Changes to a nanobody against a ZnF_CDGSH domain-containing protein

The target was a ZnF_CDGSH domain-containing protein, possibly a single domain of it: MARLIRHDRQRPYLIREEEVDRFPIAVCACGLSATKPFCDGSHKLTVGENEDTIYVYDGDQRVPLRNRY

The starting nanobody, numbered straight along its chain, was: QVQLQESGGGLVQPGGSLRLSCAASGSTDTILNEGWYRQAPGKQREQVATITSSGLIVYADSVKGRFTISRDNAKNTVYLQMNSLKPEDTAVYYCNALSLVDDYDVDASWGQGTQVTVSS

Predicted structure:
């Protein structure tokens, strides 16, 4: 499975020690979070993706783009 | 499980202020982030403000500079201070929490919502 994700941010996210209230910290791995770099649960939208397919997401809608090469 | 209870909604004039509260109970030590969403009649629910376990905050562009999210960890309560309210802010406001279920899964909890109405 693979996703094309538009990244609007140009600079790194920084997590400073003094900013952390508690652990664990969940970082977005799927690319769909609305609260990047942190998880918002959007990875659940990826359940059922084919391993051989590249997708793009339009809101909650999963759109197959092409087969993986 | 996490249960959420909103309070503090009401009717207010344009330019006024309200403070919403969201009290969390249950397995609150599993909470990864908390926030506020809103839904106006006929519109999709939209993110308003989110505070993460790291303390980082994300606001919707439409509320930046007017709304402030904060958290009191001792009370397990998240607040939304809403200043300079506009008629466009009229909506049902929902509290949300994302909680860790196990090492690789999360679950979302929602409050019942509190009505905010901004009108003359």
């Amino acid at each position: 499975m693979a996703r094309l994700i538009r990244h609007d941010r140009q600079r790194p996210y920084l997590i400073r020690e003094e900013e952390v209230d508690r652990f664990p910290i969940a970082v977005c791995a799927c690319g769909l979070s609305a609260t990047k770099p942190f998880c918002d649960g959007s990875h659940k939208l990826t359940v059922g993706e084919n391993e051989d397919t590249i997708y793009v997401y339009d809101g909650d809608q999963r759109v197959p783009l092409r087969n993986r090469y | 499980q996490v249960q959420l209870q909103e309070s503090g909604g009401g009717l207010v004039q344009p330019g006024g202020s309200l403070r919403l509260s969201c009290a969390a109970s249950g397995s609150t030590d599993t909470i990864l982030n908390e926030g506020w969403y809103r839904q106006a009649p006929g519109k999709q629910r939209e993110q308003v403000a989110t505070i993460t376990s790291s303390g980082l905050i994300v606001y919707a562009d439409s509320v930046k500079g007017r709304f402030t999210i904060s958290r009191d960890n001792a009370k397990n309560t998240v607040y939304l201070q809403m200043n300079s309210l506009k008629p466009e802010d009229t909506a049902v406001y929902y509290c949300n929490a994302l909680s860790l279920v196990d090492d690789y899964d999360v679950d979302a909890s929602w409050g019942q919502g509190t009505q905010v109405t901004v009108s003359s």

Every structure and outcome here was computed, and none was checked by experiment.

1. The first step was L56→R in the binder's CDR2. In the prediction, this variant looked like neither a better nor a worse binder than the starting design, which stayed as the template. A hydrophobic side chain became a positively charged one, but neither version could be placed reliably on the target.

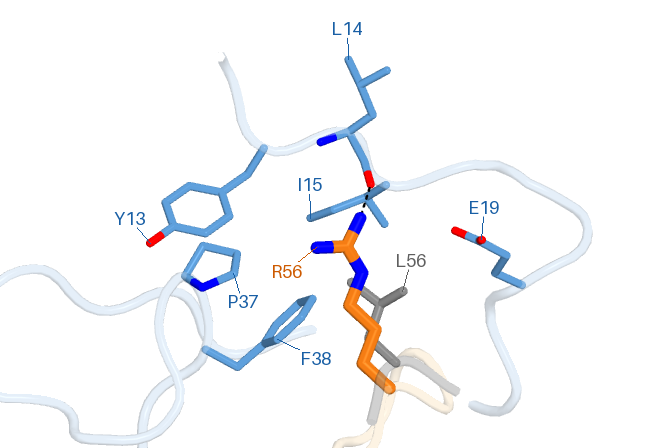
L56→R with the old side chain in gray, the new one in orange, and target residues including I15, E19 and F38 in blue. These views use one predicted model apiece and draw its polar contacts as dashes; a bond that most other predictions lack is treated as absent in the text.

2. According to the prediction, S54→D in CDR2 made the binder worse at holding the target. A small hydroxyl gave way to a negative charge, but there were no dependable contacts to explain the loss. Serine stayed.

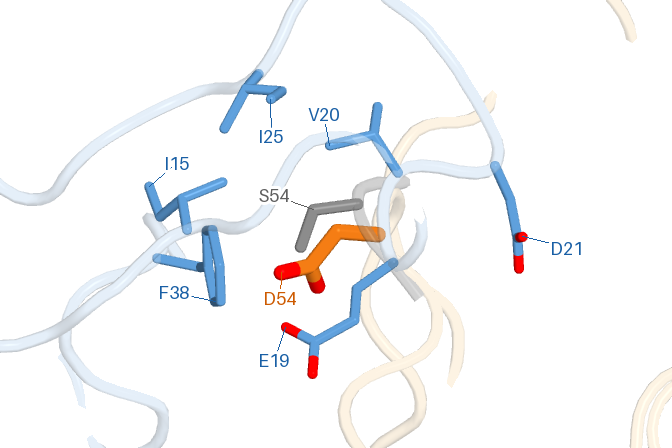
S54→D with target residues including E19, V20 and D21.

3. Our model suggested that L98→R in CDR3 hindered recognition of the target. Arginine is longer than leucine and costly to bury, though with the binding geometry unresolved, the cause remained open. The change was dropped.

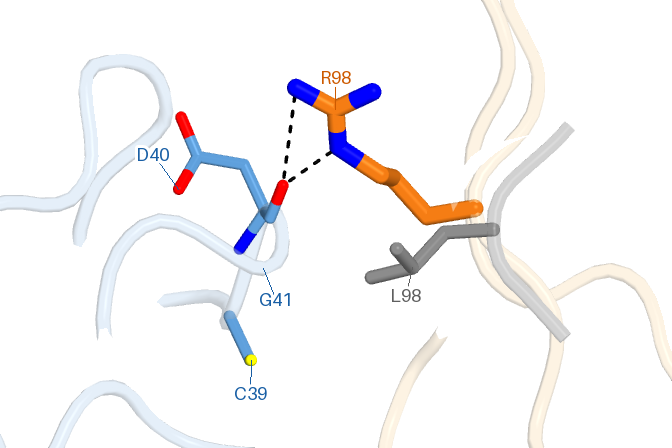
L98→R with target C39, D40 and G41.

4. The variant combining E34→Q in CDR1, V58→Y in CDR2, and L98→H and V106→Y in CDR3 looked like a worse binder than the template when modelled. It removed a charge and introduced bulky rings, still without a clear position on the target. No single change could be blamed, and none was kept.

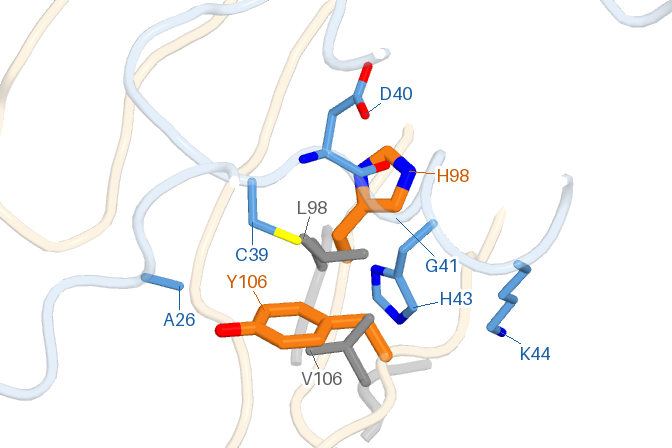
V106→Y and L98→H with target residues including C39, D40, H43 and K44.

5. According to the prediction, E34→R in CDR1, T50→I and S53→D in CDR2, and D107→T in CDR3 together made the binder worse at holding the target. Charge was rearranged across all three loops, but no trustworthy interface emerged, and the template stood.

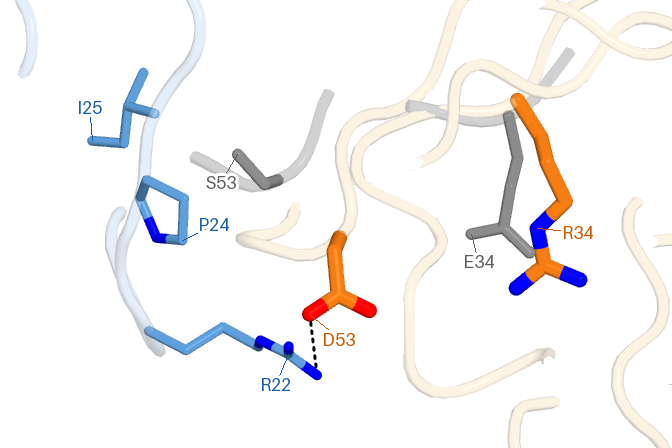
S53→D and E34→R with target R22, P24 and I25.

6. Our model suggested that S54→G in CDR2 had little effect on recognition, so it was not adopted. Removing this side chain seemed easier to tolerate than making it acidic, although the placement remained too uncertain to say why.

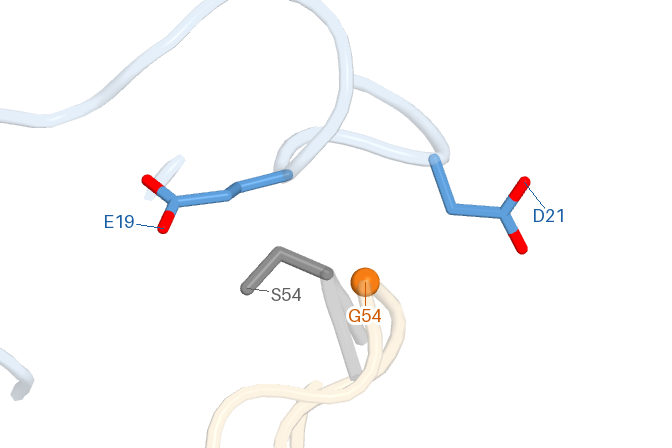
S54→G with target E19 and D21, the old binder laid onto the new pose.

7. The variant with S54→D and V58→N in CDR2 and L98→K and V106→I in CDR3 looked like a worse binder in the prediction and was set aside. It echoed the unfavorable acid at binder position 54 and positive charge at 98, but offered no reliable contacts to confirm either as the cause.

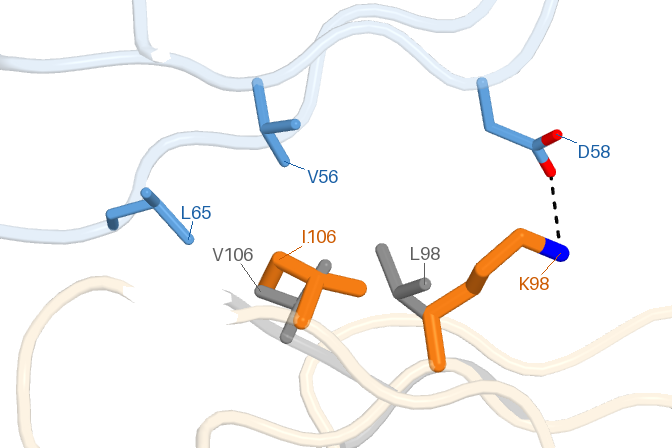
V106→I and L98→K with target V56, D58 and L65, the old binder laid onto the new pose.

8. According to the prediction, T52→I in CDR2 made the binder far better at holding the target, and this variant became the template. A credible pose appeared, with binder I52 resting against target F38. Threonine and isoleucine both branch close to the backbone, but isoleucine has an ethyl group in place of the hydroxyl. That larger, nonpolar surface probably suited the aromatic ring and helped anchor the loop.

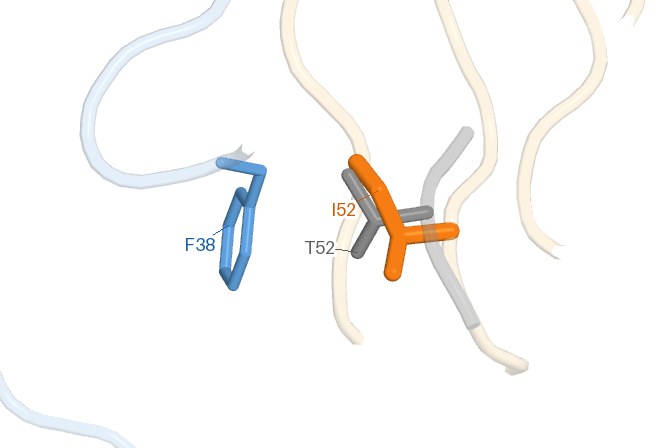
T52→I with target F38.

9. Our model suggested that S53→R in CDR2 greatly hindered recognition, and serine was retained. It had hydrogen-bonded to target D21 and to the backbone of target E19 and D21. Arginine instead lay against target R22, bringing positive charges together. Binder Q47 gained contact with target A34, but binder E34 lost its salt bridge to target R22, and binder V106 its backbone hydrogen bond to target K44. Both bulk and repulsion may have contributed.

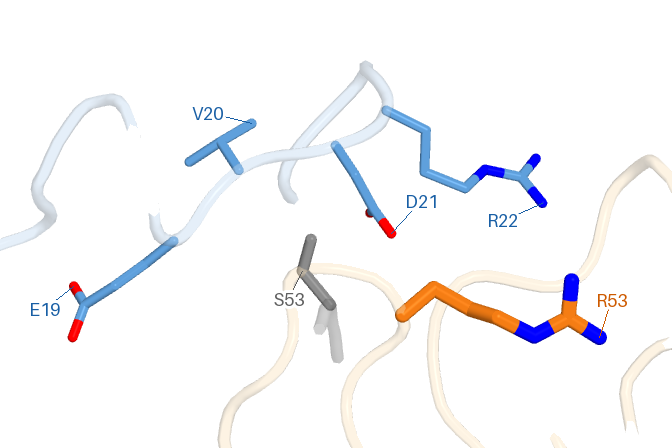
S53→R with target E19, V20, D21 and R22.

10. The variant with I31→M in CDR1, L56→A and V58→A in CDR2, and D105→N in CDR3 looked like a far worse binder when modelled, and was discarded. In the template, the backbone of binder I31 bonded to target R22, L56 leaned on target E19 and F38, and V58 met target T35. Binder D105 made a hydrogen bond to target H43 and a salt bridge to target K44. The variant had no dependable pose, plausibly because the alanines removed packing surface and asparagine removed a useful charge.

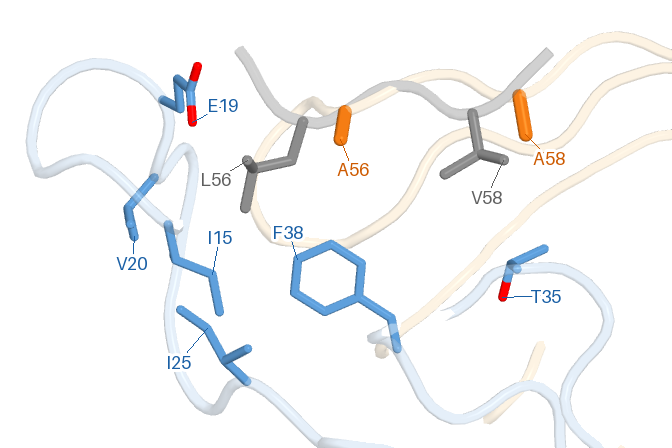
L56→A and V58→A with target residues including E19, T35 and F38.

11. According to the prediction, N33→V and E34→T in CDR1, S53→D in CDR2 and L98→I in CDR3 made the binder much worse at holding the target. Binder N33 had hydrogen-bonded to the backbone of target C39, which valine merely grazed. Threonine could not replace the salt bridge to target R22. Aspartate kept a bond to the backbone of target D21 but put acid beside acid, while isoleucine retained leucine's contact with target D40 and lost that with C39. Any of these could have mattered, and none was carried forward.

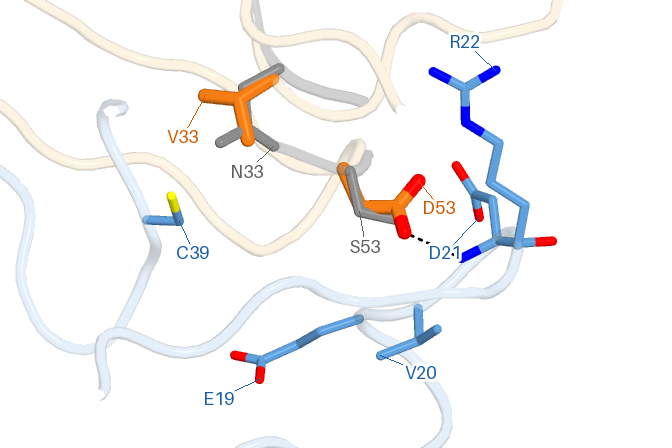
S53→D and N33→V with target residues including D21, R22 and C39.

12. Our model suggested that T50→A and V58→L in CDR2, with D105→I and D107→S in CDR3, severely hindered recognition, leaving the template in place. Binder T50 and V58 had both sat against target T35, while binder D105 engaged target H43 and K44, and binder D107 brushed that lysine. Afterwards the binder could not be placed with confidence. Losing the acidic partner of target K44 was again a possible cause, though it was not tested alone.

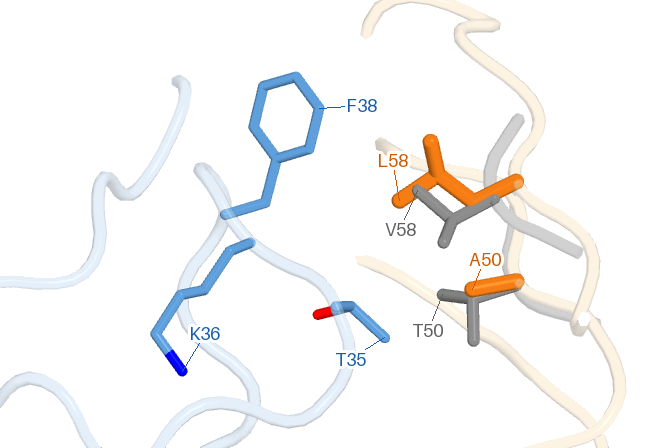
V58→L and T50→A with target T35, K36 and F38, the variant laid onto the earlier design's pose.

13. The L100→R variant, changed in CDR3, looked like neither a better nor a worse binder in the prediction, and the template stayed. Both side chains only skimmed target P24, which may explain why a new charge mattered so little. The backbone hydrogen bond from binder V106 to target K44 disappeared at no evident cost.

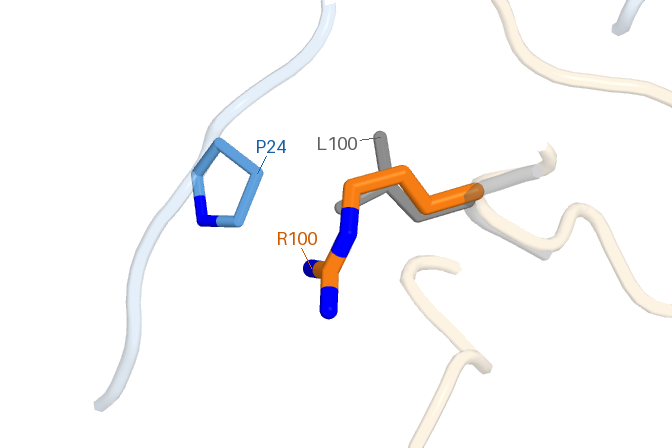
L100→R with target P24.

14. According to the prediction, L32→I in CDR1 made the binder worse at holding the target, so the template was unchanged. Leucine had rested on target P24, its backbone bonding to target R22. Isoleucine instead met target A26 and C39, and the pose shifted. Binder T28 and S53 gained backbone hydrogen bonds, but binder N33 lost its bond to target C39, and binder Q47 and T50 left target T35. The cost may have come from this repositioning more than from isoleucine's chemistry.

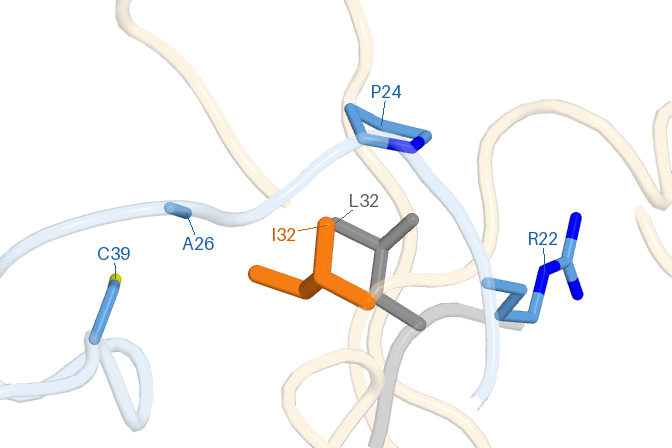
L32→I with target R22, P24, A26 and C39.

15. Our model suggested that L32→I in CDR1, G55→N in CDR2, and L100→R and A108→G in CDR3 together enhanced recognition, and all four entered the template. This time binder I32 kept leucine's contacts with target R22 and P24, and binder R100 settled against that proline too. Binder N55 packed against target E19, replacing glycine's backbone hydrogen bond, while position 108 made no lasting contact before or after. Binder S53 traded its bond to the backbone of target E19 for one to that of R22 and touched target V20, and the backbone of binder I51 also bonded to target R22. Since the changes at 32 and 100 had not helped alone, the gain presumably depended on the other changes or on the combination.

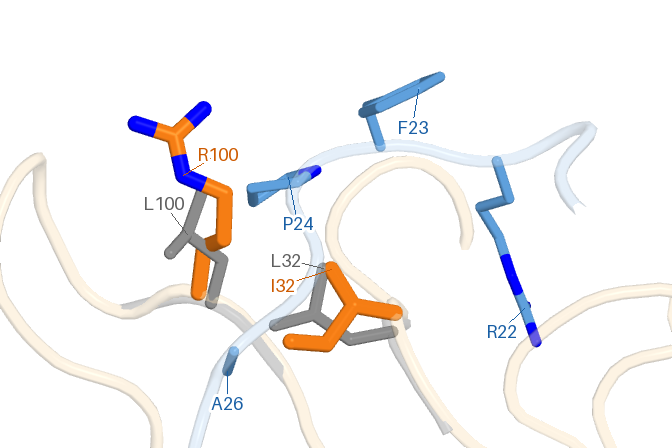
L32→I and L100→R with target R22, F23, P24 and A26.

16. The S53→Y variant, changed in CDR2, looked like a far worse binder than the template when modelled, and was dropped. Serine had bonded to the backbone of target D21 and R22. Tyrosine reached further, touching target V20, R22, I25 and F38 and bonding to the backbone of target P24 and A26. Binder Y37 and Q44 gained hydrogen bonds too, but binder I32 lost its hold on target R22 and P24, and binder E34 lost its salt bridge. As with arginine, a large side chain here seemed to displace more valuable contacts than it added.

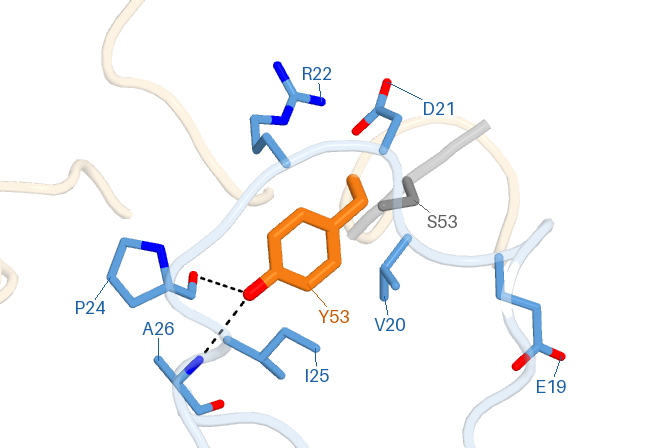
S53→Y with target residues including V20, R22, P24, I25 and A26.

17. According to the prediction, S54→H, N55→S and V58→S in CDR2, with L98→P in CDR3, made the binder far worse at holding the target, and none was kept. Histidine still hydrogen-bonded to target D21, though the bond from the binder's backbone there was lost, and binder S55 still touched target E19. Binder S58 gave up valine's contacts with target T35 and F38, and proline kept target D40 but lost C39. Reduced hydrophobic packing, perhaps with proline's backbone constraint, apparently outweighed new contacts from binder V106.

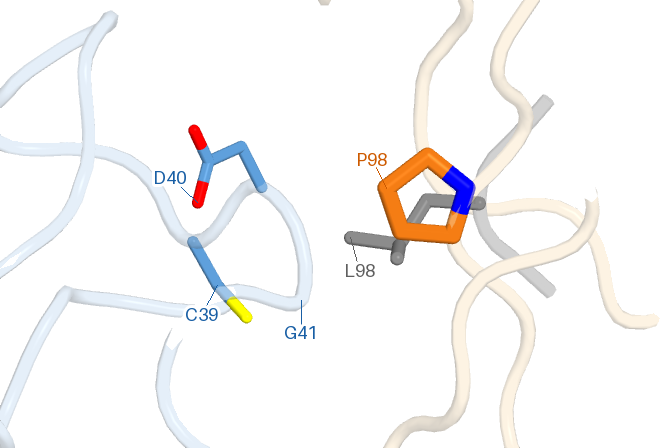
L98→P with target C39, D40 and G41.

18. Our model suggested that E34→G in CDR1, I52→Y and L56→Y in CDR2, and D105→E in CDR3 strongly hindered recognition, so the template stood. Binder I52 and L56 had both pressed against target F38, while binder E34 and D105 paired with target R22 and K44, respectively. No reliable pose survived. The tyrosines may have crowded the target's ring, and glycine removed a charged partner, but these effects could not be separated.

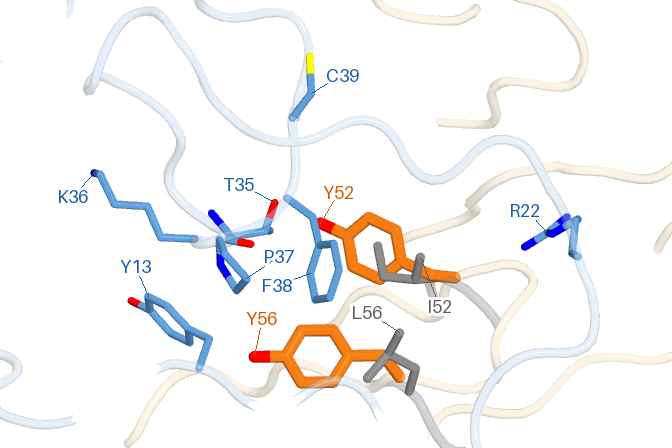
L56→Y and I52→Y with target residues including R22, T35 and F38, the variant laid onto the earlier design's pose.

19. The variant with L56→F and V58→W in CDR2 and D105→E and D107→L in CDR3 looked like a far worse binder in the prediction and was not adopted. Phenylalanine kept leucine's contacts and added target I15, but tryptophan held only target T35, losing F38. Glutamate preserved the salt bridge to target K44 without the hydrogen bond to target H43, and binder L107 only grazed the lysine that aspartate had rested against. Binder I32 also lost its backbone bond to target R22, suggesting that the larger residues disturbed the wider fit.

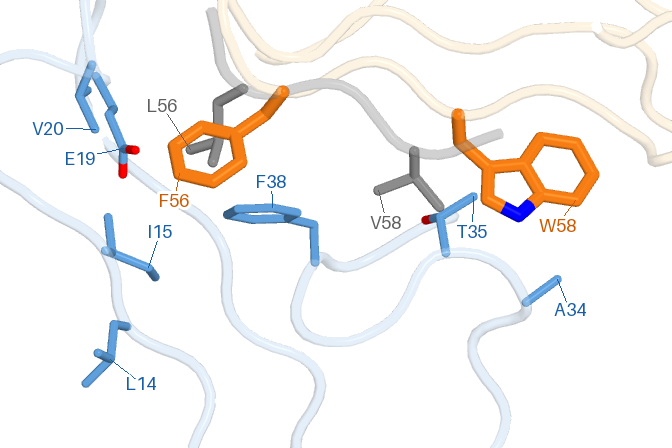
L56→F and V58→W with target residues including I15, E19, T35 and F38.

The best design came from step 15 and carried L32→I, T52→I, G55→N, L100→R and A108→G. It was predicted to bind far better than the start, with moderate confidence in its interface. Its sequence was: QVQLQESGGGLVQPGGSLRLSCAASGSTDTIINEGWYRQAPGKQREQVATIISSNLIVYADSVKGRFTISRDNAKNTVYLQMNSLKPEDTAVYYCNALSRVDDYDVDGSWGQGTQVTVSS

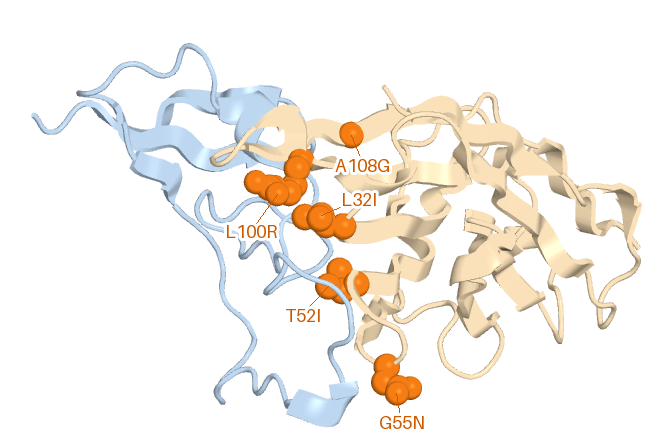
The whole final complex, with the target in pale blue, the binder in pale orange, and side chains that differ from the start as orange spheres.

The predictions favored medium-sized aliphatic side chains around target F38, supplied by binder I52, L56 and V58. Isoleucine at 52 had the clearest support, as the only change that helped on its own. Beside this patch, they favored small, neutral serines at binder positions 53 and 54, hydrogen-bonding along target D21 and R22.

The favored design also offered acids to the target's positive residues, pairing binder E34 with target R22 and binder D105 with target K44. Binder N33 and L98 gave target C39 a polar and a hydrophobic partner, and binder I32 and R100 covered target P24. Support for these preferences was less direct, because it came mostly from grouped changes.

The predictions argued against bulky residues at binder position 53 and, less firmly, against acids near target D21, shrinking or enlarging the residues around target F38, and removing either salt bridge. They favored side chains that preserved the fit of all three loops over larger ones that added local contacts at their neighbors' expense.